# Nanobody variants against a Fido domain protein

The target is a Fido domain-containing protein from the Terrabacteria group.

Target sequence: MPPMPIEQMIKDDLDKILNLNIDVIDVTIELLLYVMKKQLFLDGNKRTAVIIANHYLISHGGGIIVVPAELVSEYKKLLILYYEDRSDDIKLFLKNKCWINV

Starting nanobody, numbered sequentially along the chain: QVQLQESGGGLVQAGGSLRLSCAASGTTDPIYLGGWYRQAPGKERELVASIDLGGSTNYADSVKGRFTISRDNAKNTVYLQMNSLKPEDTAVYYCAVGILSSDVDGMLVNYWGQGTQVTVSS

All structures here, and the effects of all replacements, come from computational prediction rather than measurement.

## 1. What does Leu100Phe do in the nanobody's CDR3?

Prediction: It is predicted to boost binding and becomes the incumbent, the design to beat. Leucine lies against target Arg47 and Ile51. Phenylalanine gives up a backbone hydrogen bond to Arg47 but also reaches target Val50, so the ring probably covers this helical surface more fully. Binder Asp105 gains a hydrogen bond to target Tyr83.

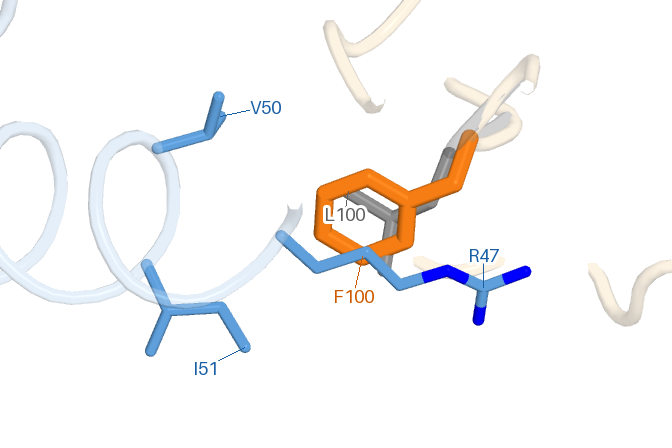
Leu100Phe beside target Arg47, Val50 and Ile51, with the old side chain gray, the new one orange and target residues blue. In every panel, a dashed line is a polar contact in that particular model; the discussion ignores those that don't recur across predictions.

## 2. How does Phe100Pro/Asn110Pro fare in CDR3?

Prediction: The variant falls far behind in the prediction, with no reliable docking arrangement. In the incumbent, Asn110 forms backbone hydrogen bonds with target Val67 and Ala69. Proline lacks the amide hydrogen for such pairing, and at 100 it removes the ring. Either change could be responsible.

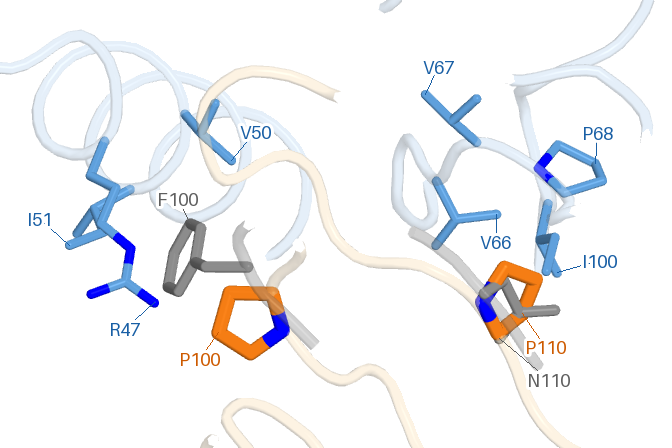
Phe100Pro/Asn110Pro with target Arg47, Val50, Ile51 and Val66 to Pro68.

## 3. What follows from Leu33Arg in CDR1?

Prediction: This replacement is predicted to weaken binding. Leucine touches target Ile64, whereas arginine finds no lasting partner, and binder Asp105 loses its salt bridge to target Lys46. A charged group seems poorly suited to this nonpolar patch.

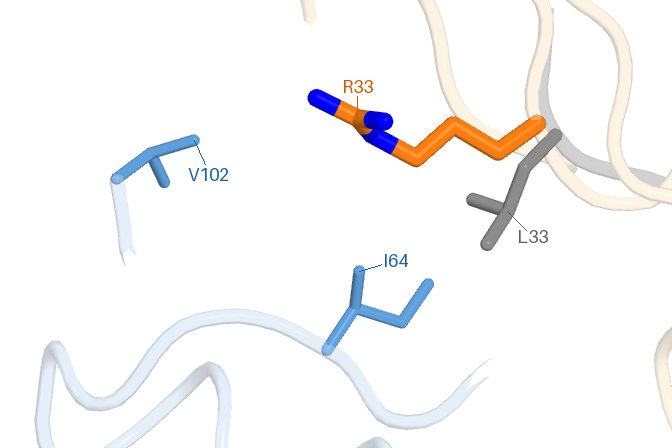
Leu33Arg near target Ile64 and Val102.

## 4. What about Asp29Arg/Tyr111Asn, in CDR1 and CDR3?

Prediction: The pair underperforms in silico. Asp29 forms a salt bridge with target Arg47, and arginine puts a like charge there instead. Asn111 only grazes target Ala69, against which the tyrosine rests. Both changes plausibly contribute.

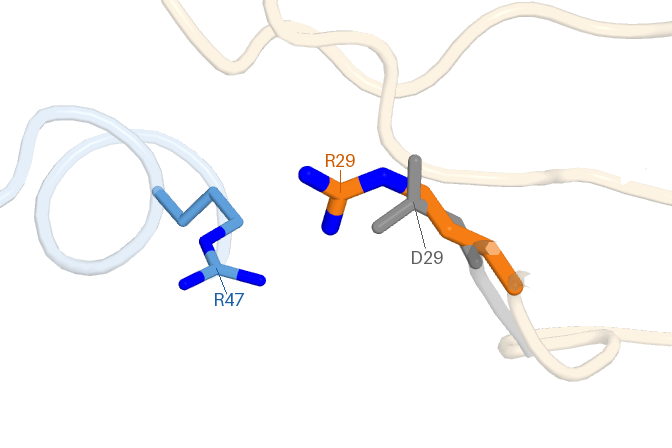
Asp29Arg next to target Arg47.

## 5. What happens with Leu108Phe in CDR3?

Prediction: It is predicted to destabilize the complex severely, leaving no trustworthy binding mode. Leu108 sits against target Val50 and Val66 while its backbone pairs with Val67. A rigid ring may be too wide to fit there with that pairing intact.

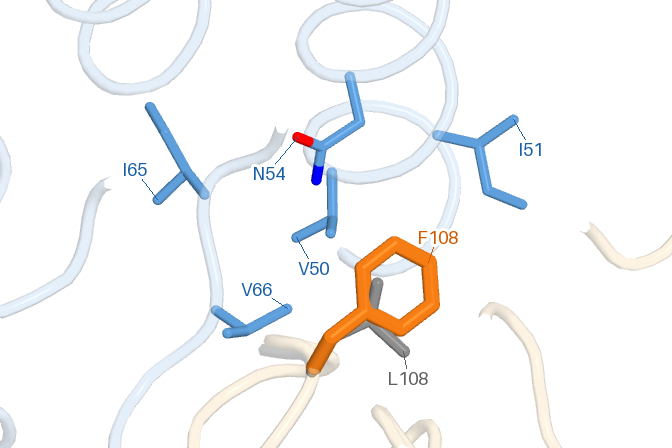
Leu108Phe among target Val50, Ile51, Asn54, Ile65 and Val66.

## 6. How does Tyr111Met compare, at the end of CDR3?

Prediction: Methionine is predicted to diminish binding. Like asparagine earlier, it hardly meets target Ala69. The flat tyrosine ring apparently covers this small residue better than a flexible chain does.

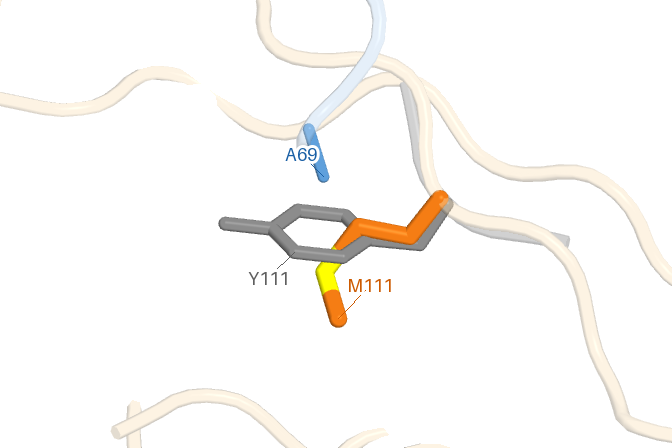
Tyr111Met beside target Ala69.

## 7. What is the effect of Leu33Ile/Phe100Thr/Asp105Leu/Met107Ile?

Prediction: The variant underperforms heavily in silico. In CDR3, Thr100 scarcely reaches target Arg47, and Leu105 trades the polar bonds to target Lys46 and Tyr83 for contact with Lys76. Methionine 107 reaches target Leu32, Val50, Val67 and Tyr75, while the shorter isoleucine meets only Val72 and Tyr75. In CDR1, Ile33 adds target Val102, but the combined losses seem to dominate.

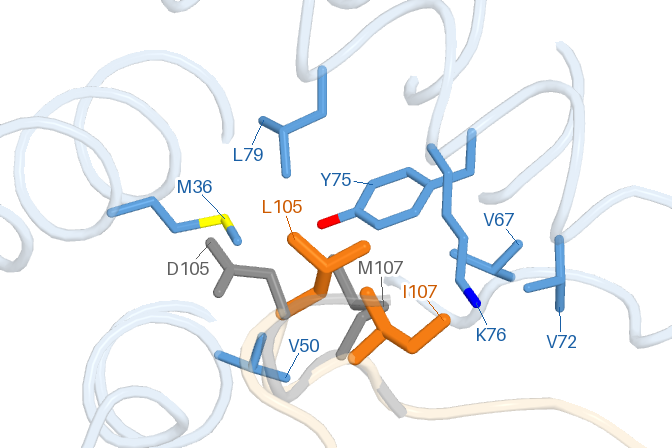
Asp105Leu and Met107Ile with target Val50, Val67, Val72, Tyr75, Lys76 and Leu79.

## 8. What does Val104Thr do in CDR3?

Prediction: Predicted binding is essentially unchanged, so the incumbent stays. Threonine has nearly the shape of valine and rests on the same target residues, Val72 and Tyr75. Its hydroxyl appears to be tolerated without adding anything.

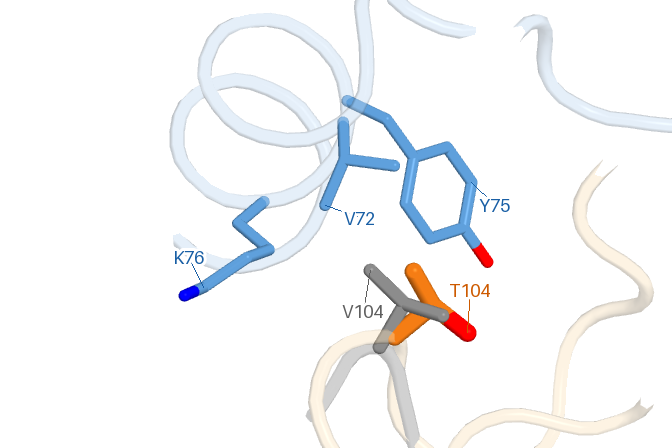
Val104Thr against target Val72, Tyr75 and Lys76.

## 9. How does Leu108Glu fare?

Prediction: Glutamate is predicted to weaken binding drastically, and no dependable complex emerges. It would place a carboxylate where leucine meets target Val50 and Val66. Shielding that short, charged side chain from water is probably costly.

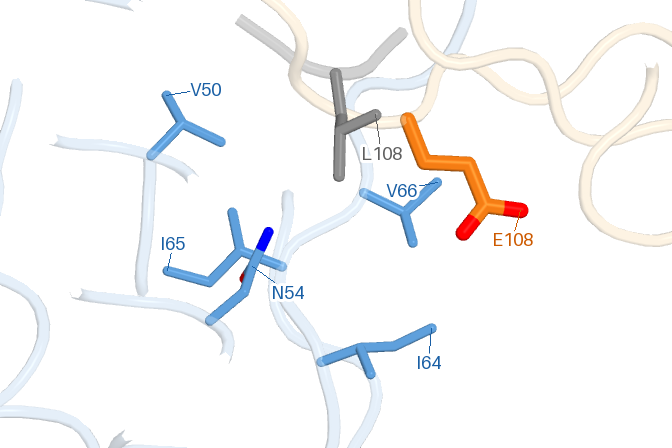
Leu108Glu near target Val50, Asn54 and Ile64 to Val66.

## 10. What comes of Asp103Gln/Asn110Val in CDR3?

Prediction: The pair comes out ahead in the prediction and is the new incumbent. Asp103 only brushes target Lys76, whereas Gln103 makes a backbone hydrogen bond with it. Val110 keeps the pairing with target Val67 and Ala69 and extends its side-chain contact from Val66 to Pro68. Either gain could matter, and binder Asp105 loses its bond to target Tyr83.

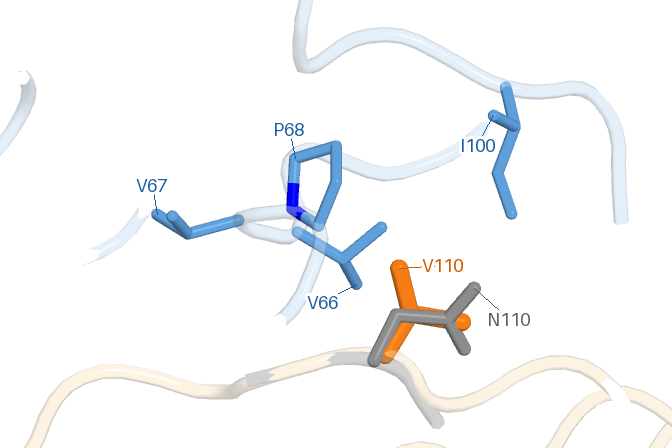
Asn110Val alongside target Val66, Val67, Pro68 and Ile100.

## 11. What does Phe100Asp/Gly106Val do in CDR3?

Prediction: It is predicted to diminish binding sharply. Asp100 gains a salt bridge with target Arg47 but leaves Val50 and Ile51. Gly106 barely engages the target, while valine presses on target Tyr75, which binder Val104 now loses along with Val72. The added bulk may displace the loop, though the replacements cannot be judged separately.

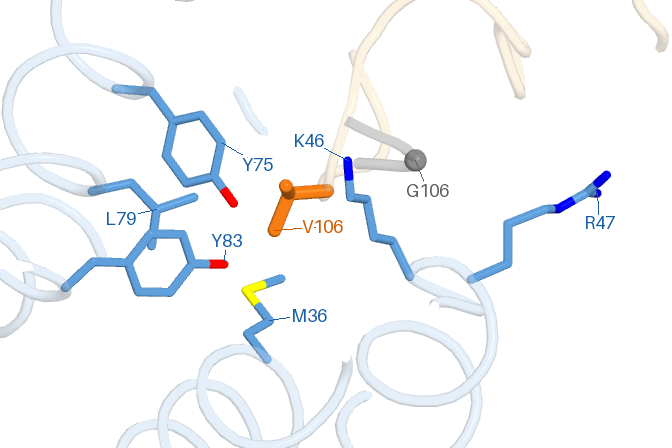
Gly106Val among target Met36, Lys46, Arg47, Tyr75, Leu79 and Tyr83.

## 12. How does Leu33Phe/Phe100Tyr/Gly106Trp/Val109Tyr compare?

Prediction: This aromatic set finishes far behind in the prediction. Phe33 loses target Ile64, Tyr100 loses target Val50, and Tyr109 exchanges target Ala69 for Val67. Trp106 leans on target Lys46 and Arg47, while binder Val104 again leaves target Val72 and Tyr75. Crowding of CDR3 is a likely explanation.

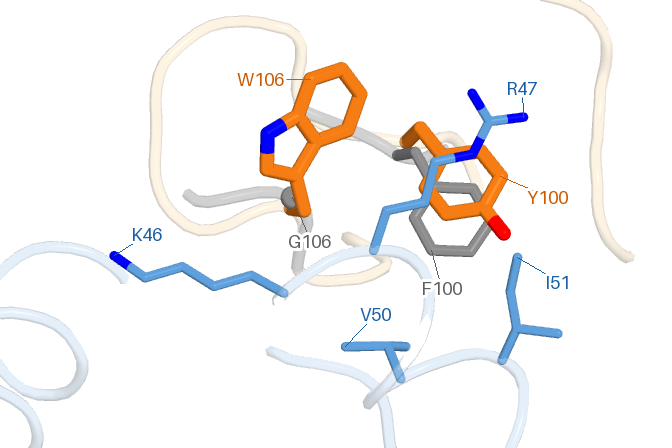
Phe100Tyr and Gly106Trp with target Lys46, Arg47, Val50 and Ile51.

## 13. What happens with Phe100Ala/Leu108Lys?

Prediction: The variant performs about the same in silico and is not kept. Ala100 has no persistent target contact, and Lys108 loses target Val66 but keeps the backbone pairing with Val67. Binder residues 104, 105 and 107 pick up target Val67, Tyr75 and Ile65, respectively, which may compensate. The contacts do not fully explain this tolerance, though flexible lysine may steer its charge toward water.

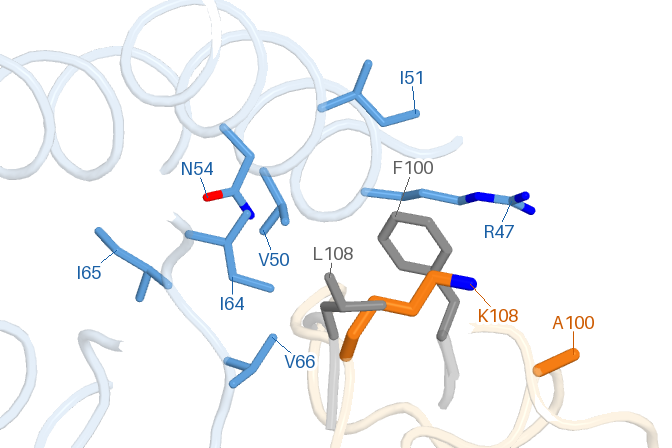
Phe100Ala and Leu108Lys near target Arg47, Val50, Ile51, Asn54 and Ile64 to Val66.

## 14. What is the effect of Leu33Met/Gly98Phe/Ser101Asp/Val110Asn?

Prediction: The combination is predicted to strengthen binding and becomes the incumbent. At the start of CDR3, Gly98 has no regular partner, but phenylalanine reaches target Ile64, Val66 and Val102. Binder framework residues Tyr37 and Trp112 also gain target Ile100. Met33 retains only target Val102, position 101 stays uninvolved, and the restored Asn110 gives up target Pro68 while keeping its backbone bonds. Filling the nonpolar patch with Phe98 is the likeliest cause, although it is never tested alone.

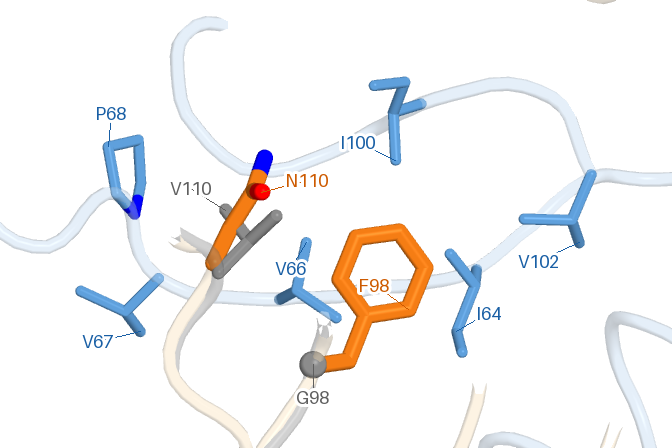
Gly98Phe and Val110Asn with target Ile64, Val66, Val67, Pro68, Ile100 and Val102.

## 15. What about Ser50Gly/Gly106Pro, in CDR2 and CDR3?

Prediction: The pair is predicted to destabilize the complex. Glycine loses the serine's contact with target Val102. Pro106 settles against target Lys46 and Arg47, but binder Gln103 loses its bond to target Lys76, and Tyr37 and Trp112 leave target Ile100. Proline's constrained backbone may shift the loop.

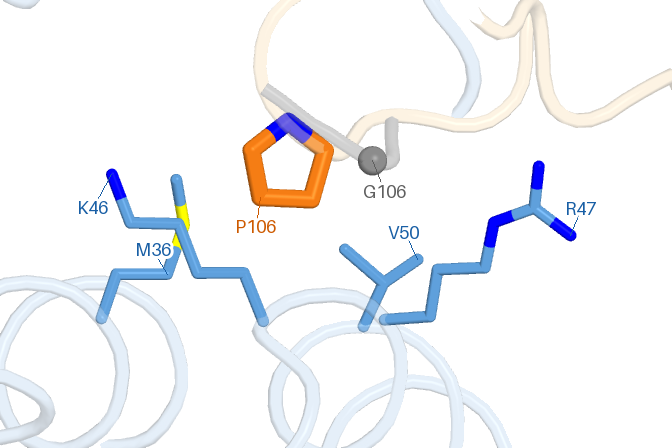
Gly106Pro beside target Met36, Lys46, Arg47 and Val50.

## 16. How does Tyr32Arg/Ser50Tyr/Asn58Ala/Val104Pro fare?

Prediction: It underperforms badly in silico and yields no credible docking. In the incumbent, CDR1's Tyr32 merely skims target Ile51, CDR2's Ser50 and Asn58 hold target Val102, and Val104 meets target Val72 and Tyr75. Alanine cannot make the side-chain hydrogen bond of Asn58, tyrosine may crowd Val102, and proline may bend CDR3, but no single cause can be assigned.

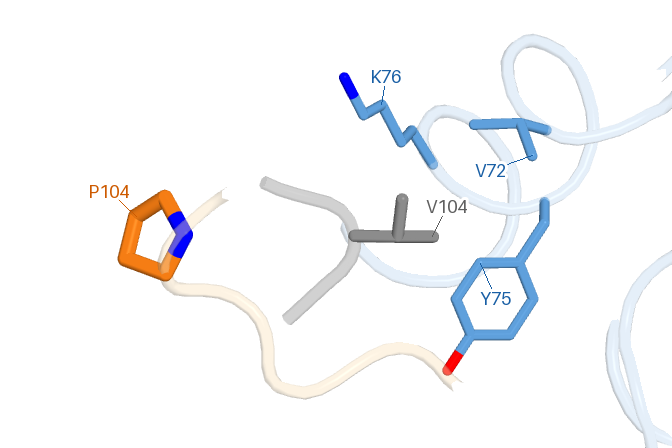
Val104Pro, laid onto the earlier design's pose, near target Val72, Tyr75 and Lys76.

## 17. What does Ser50Phe/Val104Arg/Leu108Phe/Asn110Asp do?

Prediction: These replacements are predicted to weaken binding greatly, with no convincing bound structure. Leu108Phe has a similar effect alone in an earlier incumbent and may suffice here. The others bring bulk toward target Val102 and charges toward target Val72 and Val66, all nonpolar residues.

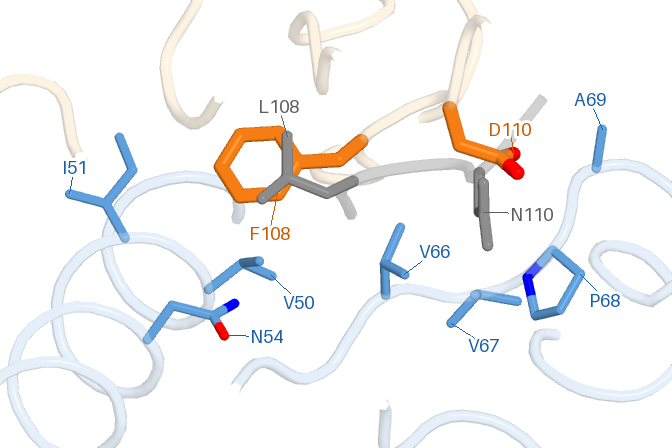
Leu108Phe and Asn110Asp with target Val50, Ile51, Asn54 and Val66 to Ala69.

## Which design leads, and what does this target want?

Variant 14 is the best design, far ahead of the start in the prediction. It carries Leu33Met/Gly98Phe/Leu100Phe/Ser101Asp/Asp103Gln, with position 110 back at asparagine.

Final sequence: QVQLQESGGGLVQAGGSLRLSCAASGTTDPIYMGGWYRQAPGKERELVASIDLGGSTNYADSVKGRFTISRDNAKNTVYLQMNSLKPEDTAVYYCAVFIFDSQVDGMLVNYWGQGTQVTVSS

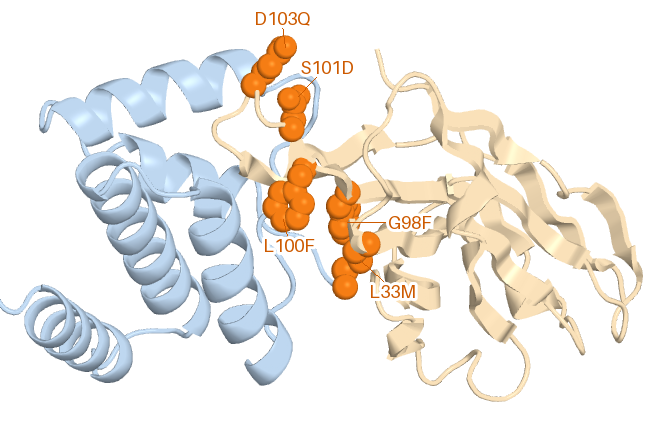
The whole final complex, with the target pale blue, the binder pale orange and side chains that differ from the start as orange spheres.

The predictions favor a CDR3 that pairs its backbone, at binder positions 108 and 110, with target Val67 and Ala69. Asparagine and valine both serve at 110. Leucine suits 108, where phenylalanine and glutamate are strongly disfavored and lysine is tolerated in combination with Ala100.

Around that pairing, they favor well-fitted nonpolar side chains: Met107 reaching target Leu32, Val50, Val67 and Tyr75, valine or threonine at 104 against target Val72 and Tyr75, and Val109 and Tyr111 over target Ala69. Phenylalanine at 100 is preferred to leucine on target Arg47, Val50 and Ile51, though it is not indispensable.

The leading design also covers target Ile64, Val66 and Val102 with Phe98, and holds the target's C-terminal residues with Met33, Ser50, Asn58 and the framework. Its polar contacts include Gln103 with target Lys76 and Asp105 with target Tyr83.

The predictions argue against arginine at 33 and against replacing Tyr111 with methionine. With less certainty, because these changes come in groups, they also discourage a positive charge facing target Arg47, prolines in CDR3, large rings at binder position 50 and replacing Gly106 with anything bulkier.